# An antibody Fv against a DUF4359 domain from Alkalibacterium

The target, a DUF4359 domain-containing protein: MKKKRAVIVLLLLCSILFLTQPDKDDIYDWLASEQGITQKDDSNEAIVFGLFKKDGKQIQEMFSHYRNTGLFASEEKVFYDENSESFTIRVFGIAGQLIQMEDGFLWDWLN

The starting Fv: VH: QVQLVQSGAEVKKPGESVKVSCKASGYTFAYYPMHWVRQAPGQGLEWMGWIAIFFDSPQYNEKFKGRVTITADKSTSTAYMELSSLRSEDTAVYYCARYRNSTFYWGQGTTVTVSS VL: DIQMTQSPSSLSASVGDRVTITCKASQNVYPLLAWYQQKPGKAPKLLISSYFTLQSGVPSRFSGSGSGTDFTLTISSLQPEDFATYFCQQQYNPRLTFGQGTKVEIK

Backbone model:
């Protein structure tokens, strides 16, 4: 009875995480709403590549990777600005939430 | 259809420079970075650097910094890689490659031979 | 930089053999690893992209697998056209690094 109940609870939790994990569209919405980073909207280019805007200034995506485990997701994007300075956005998504992260042990372990 | 067409083979002497061109078509040239990668005979691939074309902003592998210059001409959709102070170990095939969607679109390669 | 180490550096096999090539990364890059095939005088051809995804037009005898730092390219039944050099490439870090290559010779 206790073992059967624990298995059912675990399966329900995994199902909830699977159904609530953020997708790439959620990440792009988060970039716009929380980071002020928007894509050029009249392009036939893939959403992952090309030019973006941050605070009215053009930035160029140089690299990105996206990870999805079925339970959580992560994405890292590297941008260059007009001053040849790079910056990296790291986001971790679980249970319908998107959390900005910095580089480090936790990011390396989870990503 | 994406195409990257590189300049022809070069034969050079030690101490000279080489400038390889890579003409792009089939996409918006300035929107994507361009990479340069080389492969010495019988060796693996070695990343030389890249350029953020929109900003004309290159970054180099430290191994080549000081000898390599990566540039782009937006008006002709052409990227360039120039390697100076050539040595015999610079004999290689040089590739341009555009990164998109976890894949590279490769040029055909340019053979550079450095011999006395 | 993320170091990529392949083994073996070369191998010989007969048509029909199962061939495995391994690639070890200096840090966890799972599942962001690609495999390329390169024939003499040609640019590398992508076989398997991140998430062990077989590319369009690549025969199903090619497959990728791995976890953490250890990755394997498998050719289930070697064909004469599979004579080539194979490279892994990590797609985790924008400063690209490649395995040194594995030359596959057909007996």
């Amino acid at each position: 009875m206790k073992k059967k109940r624990a298995v059912i609870v675990l399966l329900l939790l995994c199902s909830i995480l699977f159904l609530t994990q953020p997708d790439k569209d959620d990440i792009y919405d988060w970039l716009a709403s929380e980071q002020g980073i928007t894509q050029k909207d009249d392009s036939n280019e893939a959403i992952v590549f090309g030019l973006f805007k941050k605070d009215g200034k053009q930035i160029q995506e140089m690299f990105s990777h996206y990870r999805n485990t079925g339970l959580f997701a992560s994405e890292e994007k590297v941008f260059y600005d007009e001053n040849s300075e790079s910056f990296t956005i790291r986001v971790f998504g679980i249970a319908g939430q998107l959390i900005q992260m910095e580089d480090g042990f936790l990011w390396d372990w989870l990503n | 259809q994406v195409q990257l067409v590189q300049s022809g083979a070069e034969v050079k002497k030690p101490g000279e420079s080489v400038k390889v061109s890579c003409k792009a078509s089939g996409y918006t040239f300035a929107y994507y970075p361009m990479h340069w990668v080389r492969q010495a005979p019988g060796q693996g691939l070695e990343w030389m650097g890249w350029i953020a074309i929109f900003f004309d902003s290159p970054q180099y592998n430290e191994k080549f910094k000081g000898r390599v210059t990566i540039t782009a001409d937006k008006s002709t959709s052409t990227a360039y890689m120039e390697l100076s102070s050539l040595r015999s170990e610079d004999t290689a095939v040089y590739y341009c490659a555009r990164y998109r969607n976890s894949t590279f679109y490769w040029g055909q390669g340019t053979t550079v031979t450095v011999s006395s | 930089d993320i170091q990529m180490t392949q083994s073996p550096s070369s191998l010989s096999a007969s048509v029909g053999d199962r061939v495995t090539i391994t690639c070890k990364a200096s840090q966890n890059v799972y599942p962001l690893l690609a495999w390329y095939q390169q024939k003499p005088g040609k640019a590398p051809k992508l076989l398997i992209s991140s998430y062990f995804t077989l590319q369009s037009g690549v025969p199903s005898r090619f497959s990728g697998s791995g976890s953490g730092t250890d990755f394997t390219l498998t050719i289930s039944s070697l064909q004469p056209e599979d004579f080539a050099t194979y490279f892994c490439q990590q797609q985790y870090n924008p400063r690209l690094t490649f395995g040194q290559g594995t030359k596959v010779e057909i007996k």

## The site

The Fv lay across the target's strands. Its heavy chain covered L51, Q58 to F63 and Y80 to S84, while its light chain met F63 to R67. Binder residues are always marked heavy or light, and unmarked residues are the target's. Numbering is sequential along each chain, with no antibody scheme.

Nothing was measured in a laboratory: every structure and every effect came from computation. Each mutant was built on the running best and compared with it.

## The loops over the strands

The first mutant combined heavy F54→Y, heavy F104→L and light N93→D. Heavy F54 had rested on L51 and Q58, with a backbone hydrogen bond to Q60; heavy F104 had no lasting contact, and light N93 grazed F63. The set was predicted to be harmful and was dropped. No reliable binding geometry emerged, leaving the cause unclear.

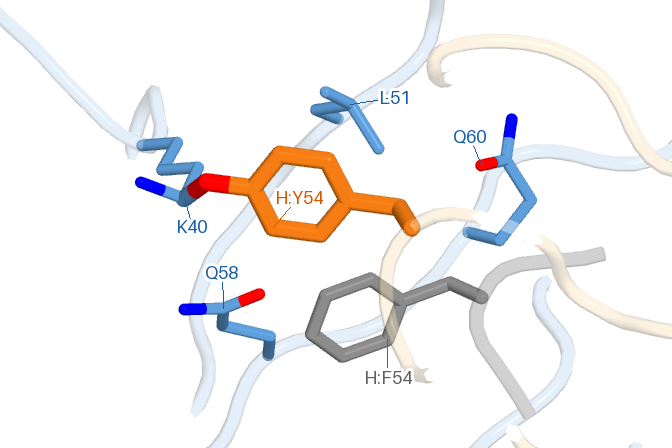
Heavy F54→Y near K40, L51, Q58 and Q60, with the old side chain gray, the new one orange and target residues blue. Each close-up shows one of several predicted models, with close polar atoms joined by dashes; a bond that most other predictions lack is treated as absent in the text.

Next came heavy P33→G, light N28→E and light Y30→L. Heavy P33 had lain against M62, light N28 made no regular contact, and light Y30 brushed R67. This mutant was predicted to bind worse and was discarded. Its placement was uncertain too, though glycine may have loosened the loop and left M62 less covered.

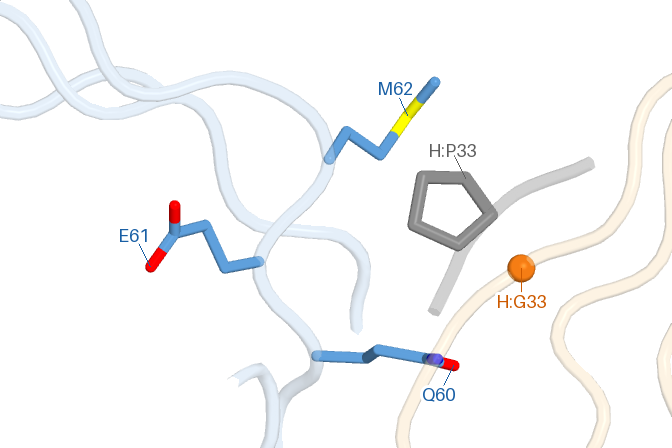
Heavy P33→G beside Q60, E61 and M62.

Heavy F55→L was tried with light Y92→R and light N93→Q. Heavy F55 had spanned Q58 to Q60 and Y80 to E82, light Y92 had leaned on H65 and bonded to it through its backbone, and light N93 skimmed F63. The changes were predicted to be helpful, and the mutant became the running best. The leucine kept all the ring's partners except Y80, and the glutamine still skimmed F63. The arginine formed salt bridges with E76 and D108, so charge pairing was a plausible, though unisolated, source of the gain.

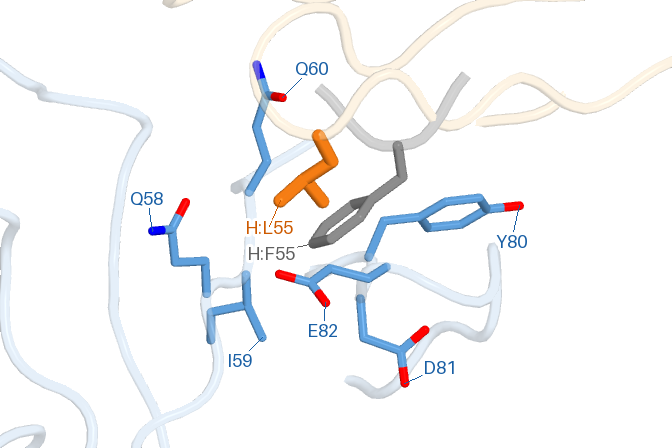
Heavy F55→L among Q58, I59, Q60, Y80, D81 and E82.

Heavy Q59→M and light P31→E followed. Heavy Q59 had touched and hydrogen-bonded to Y80, whereas light P31 now only grazed H65 and N111. The pair was predicted to bind better, and both changes were carried forward. Methionine lay on Y80 and bonded to it through the backbone, while the glutamate merely brushed H65. A flexible, nonpolar side chain may have suited the aromatic ring, although either change could have contributed.

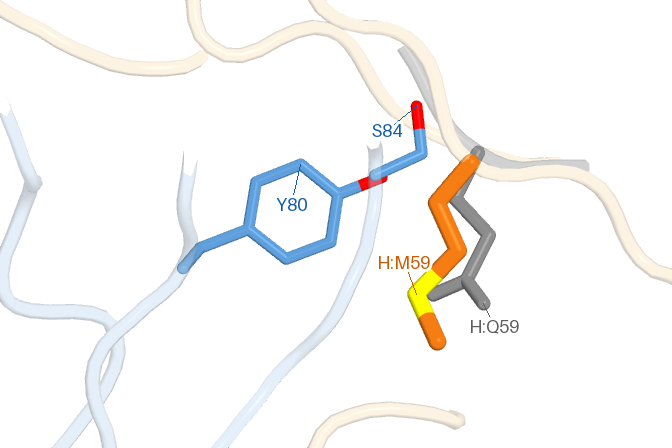
Heavy Q59→M beside Y80 and S84.

## The tip of CDR-H2 and the light chain

One mutant joined heavy F54→Y to two reversions, heavy L55→F and light R92→Y. In the running best, heavy F54 touched K40, L51 and Q58, and heavy L55 touched Q58, I59 and Y80 to E82. Light R92 paired with E76 and D103, close to the like-charged R90. The mutant was predicted to bind far worse and was rejected. It could not be placed reliably, but tyrosine could not have supplied the arginine's salt bridges.

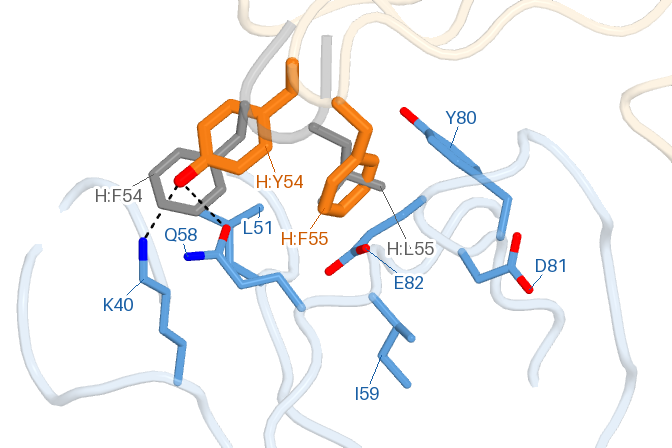
Heavy L55→F and heavy F54→Y amid K40, L51, Q58, I59 and Y80 to E82.

Heavy F54→Y and heavy L55→F were then paired with light L32→Y, at a leucine that had only skimmed S64 and H65. The combination was predicted to be harmful and was not kept. Light Y32 reached H65 and hydrogen-bonded to E76, and heavy Y54 retained its predecessor's partners. However, heavy F55 missed Y80, and heavy S57 lost its hold on D81 and E82. The bulkier tip may have unseated its neighbor.

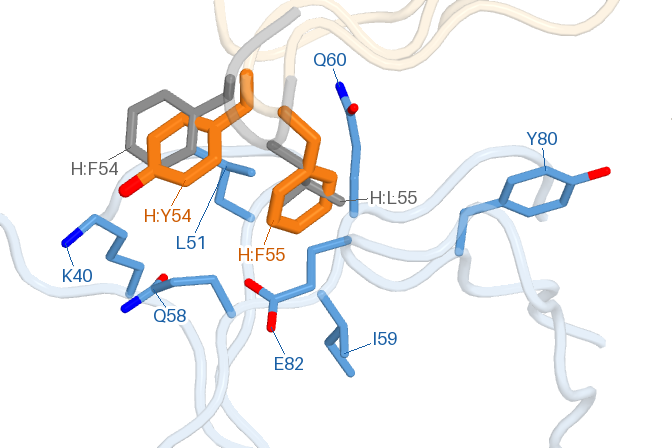
Heavy L55→F and heavy F54→Y with K40, L51, Q58 to Q60, Y80 and E82.

Heavy F54→Y and heavy L55→F also appeared with light E31→P, which reverted a residue that scarcely met H65. This was predicted to be very harmful, and the running best stood. The Fv shifted, the proline only grazed N111, and heavy S57 lost contacts with D81, E82 and S84. These three mutants together cast suspicion on the shared aromatic pair, without separating its members.

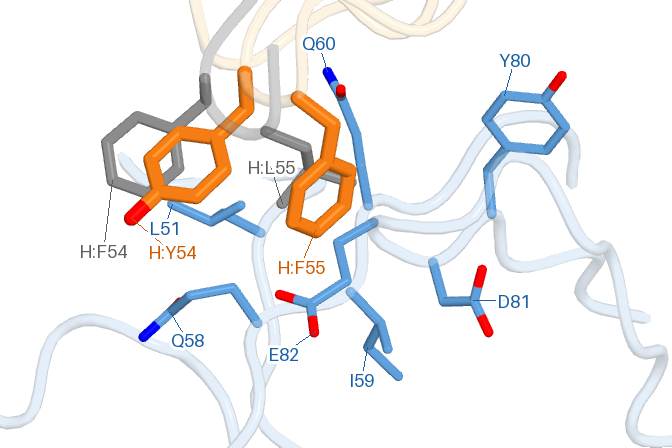
Heavy L55→F and heavy F54→Y against L51, Q58 to Q60 and Y80 to E82.

Another mutant carried heavy Y32→F, heavy F54→I and light L32→F. The old residues had respectively touched F49, covered K40, L51 and Q58, and brushed S64 and H65. Predicted to bind worse, it was set aside. Heavy F32 kept F49, heavy I54 held only L51, and light F32 settled on H65. Light Y30 traded H65 and E76 for a bond to D108. These rearrangements offered no clear cause.

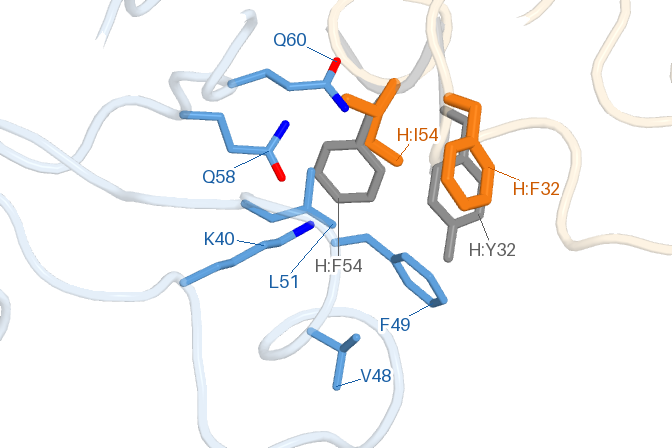
Heavy F54→I and heavy Y32→F near K40, V48, F49, L51, Q58 and Q60.

Heavy F54→V came with heavy S57→G and light L96→Y. Besides the phenylalanine's three partners, these positions involved F63, under light L96, and Y80 to S84, where heavy S57 made several hydrogen bonds. The changes were predicted to be harmful and were abandoned. Valine hardly reached the target, glycine had just a backbone bond to Y80, and both light Y96 and heavy Y99 were off F63. Thinner contact in several places probably explained the decline.

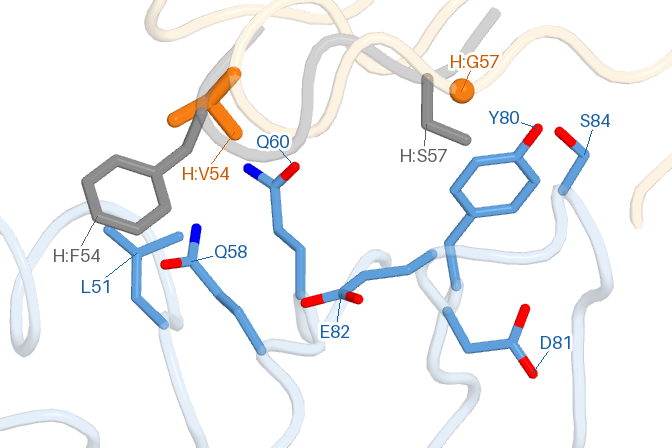
Heavy S57→G and heavy F54→V with L51, Q58, Q60, Y80 to E82 and S84.

Heavy F54→S and light L96→A shortened the side chains that had covered K40, L51 and Q58, and F63, respectively. The mutant was predicted to bind worse and went no further. Serine touched L51 and hydrogen-bonded to Q60, but alanine lost F63, and heavy M59 lost its bond to Y80. The new polar contact apparently did not repay the lost nonpolar surface.

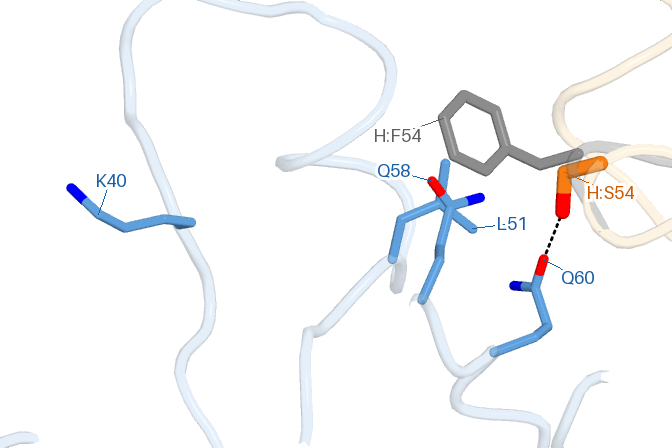
Heavy F54→S facing K40, L51, Q58 and Q60.

## Around CDR-H1 and CDR-L1

Heavy Y31→F, heavy P58→V and light P94→I were made together. Heavy Y31 had lain on F49 and L51 with a backbone bond to Q60, heavy P58 had bonded through its backbone to Y80 and S84, and light P94 had touched M62 and V78. The trio was predicted to be harmful and was dropped. Yet those contacts all survived, heavy F31 added E45, and light I94 added F63 and Y80. Contacts did not explain the result; perhaps the prolines had held their loops in shape.

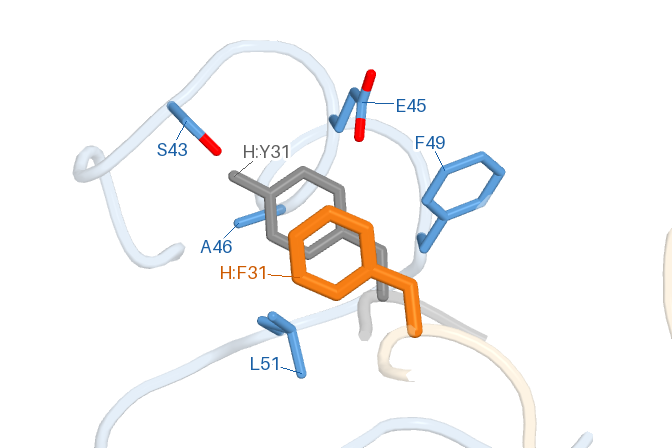
Heavy Y31→F beside S43, E45, A46, F49 and L51.

Light N28→P, light L32→W and light Q93→L replaced, in order, a hydrogen-bond partner of D108, a faint contact with S64 and H65, and another with F63. They were predicted to be harmless but brought no gain, and were not adopted. Proline rested on D108, and leucine still grazed F63. Tryptophan covered H65 and E76 while light Y30 moved from them to W107 and D108, suggesting an even exchange.

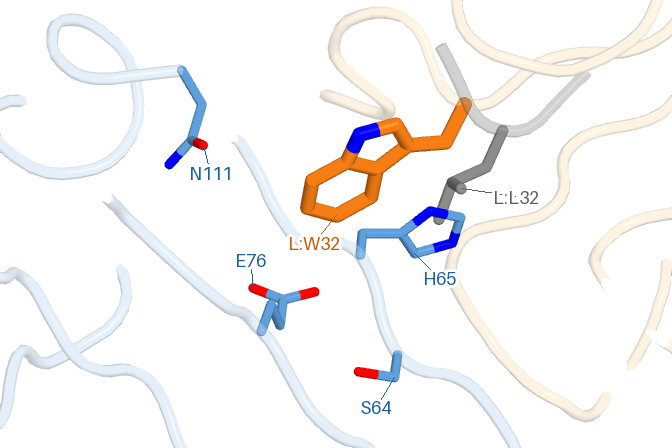
Light L32→W near S64, H65, E76 and N111.

Heavy S57→W accompanied light Y30→K. Heavy S57 had touched Y80 and E82 and bonded to D81 and S84; light Y30 had touched H65, E76 and N111 and bonded to E76 and W107. The mutant was predicted to bind about equally well, so the running best remained. Tryptophan spread over Q58, I59, D81 and E82, while lysine kept H65 and N111 and paired with D108. New packing and charge may have offset the lost hydrogen bonds.

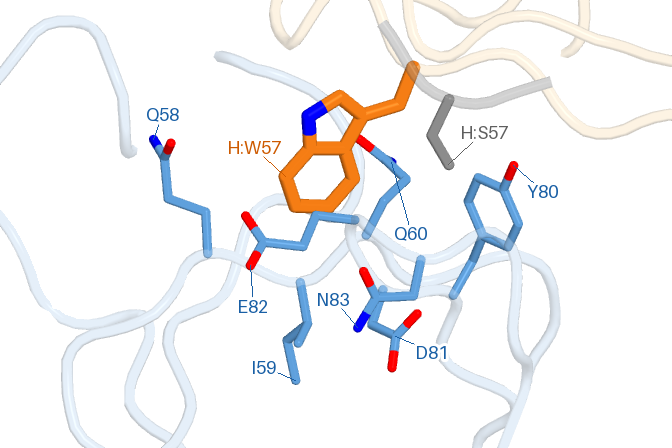
Heavy S57→W among Q58 to Q60 and Y80 to N83.

## CDR-H3 and the other loops

Heavy R100→I altered a residue with no persistent contact, and light N28→K one that had bonded to D108. The pair was predicted to be neutral and was left behind. Isoleucine found no partner, and lysine bonded to the backbone of D108 and N111, seemingly replacing one polar attachment with a comparable one.

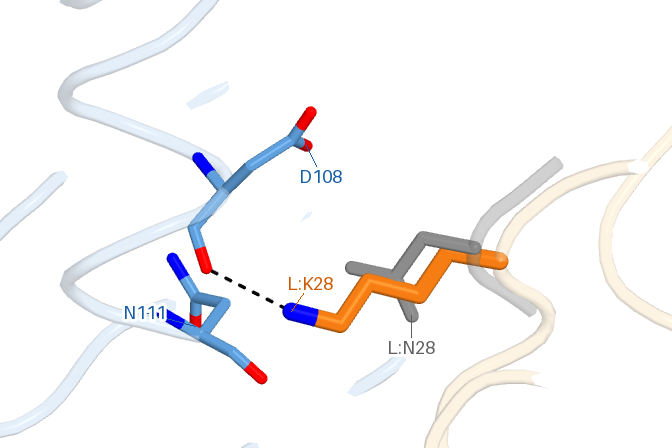
Light N28→K beside D108 and N111.

Heavy Y32→I, heavy F54→L and heavy S102→Y were combined. Heavy Y32 had rested on F49 and heavy F54 on K40, L51 and Q58, while heavy S102 had no stable partner. This mutant was predicted to bind better and became the running best. Isoleucine kept F49, leucine held only L51, and tyrosine reached the backbone of S64 with a hydrogen bond. Heavy R100 also settled on F49, and heavy S57 gained a backbone bond to Y80. Closer engagement of CDR-H3 may have helped, but no single change could be credited.

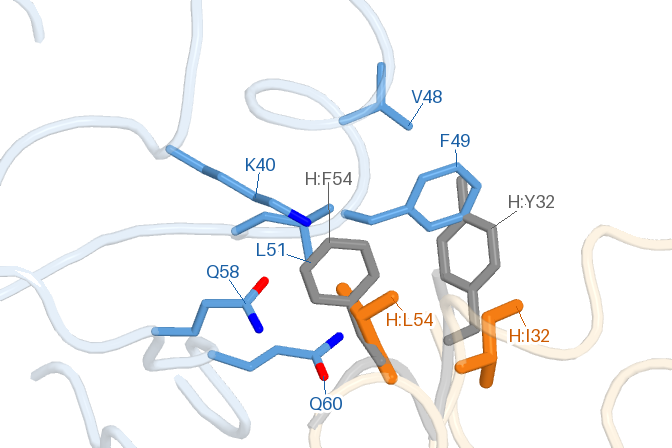
Heavy F54→L and heavy Y32→I near K40, V48, F49, L51, Q58 and Q60.

## What the target wants

That mutant was the best overall, confidently modelled and predicted to bind far better than the starting Fv.

Its sequence: VH: QVQLVQSGAEVKKPGESVKVSCKASGYTFAYIPMHWVRQAPGQGLEWMGWIAILLDSPMYNEKFKGRVTITADKSTSTAYMELSSLRSEDTAVYYCARYRNYTFYWGQGTTVTVSS VL: DIQMTQSPSSLSASVGDRVTITCKASQNVYELLAWYQQKPGKAPKLLISSYFTLQSGVPSRFSGSGSGTDFTLTISSLQPEDFATYFCQQQRQPRLTFGQGTKVEIK

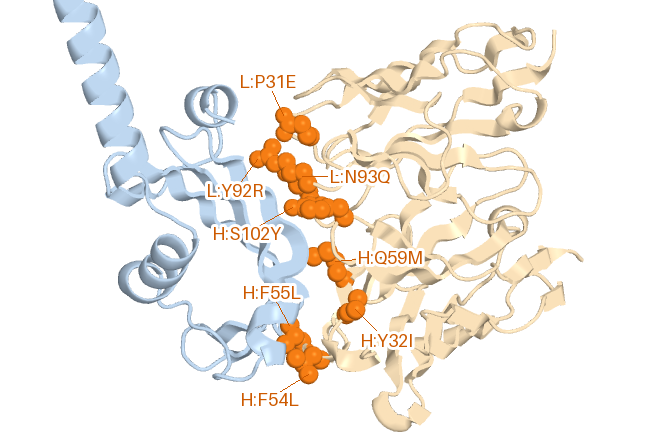
The final complex, with the target pale blue, the binder pale orange and side chains differing from the start as orange spheres.

The predictions favored nonpolar cover for the target's hydrophobic residues: heavy Y31 and heavy I32 on F49, heavy L54 on L51, heavy P33 and heavy W50 on M62, heavy Y99 and light P94 on F63, and heavy L55 and heavy M59 on Y80. Around these, they favored hydrogen bonds from heavy 57 to 59 along Y80 to S84, a long donor at heavy 102 reaching S64, and a positive charge at light 92 facing E76 and D103. Light 28 and heavy 100 appeared tolerant, and heavy 57 and light 30 accepted a joint replacement.

The predictions disfavored tyrosine at heavy 54 alongside phenylalanine at heavy 55, very small residues at heavy 54, and replacing the prolines at heavy 33, heavy 58 and light 94 or the leucine at light 96. Because changes always came in groups, these preferences apply more firmly to combinations than to single residues.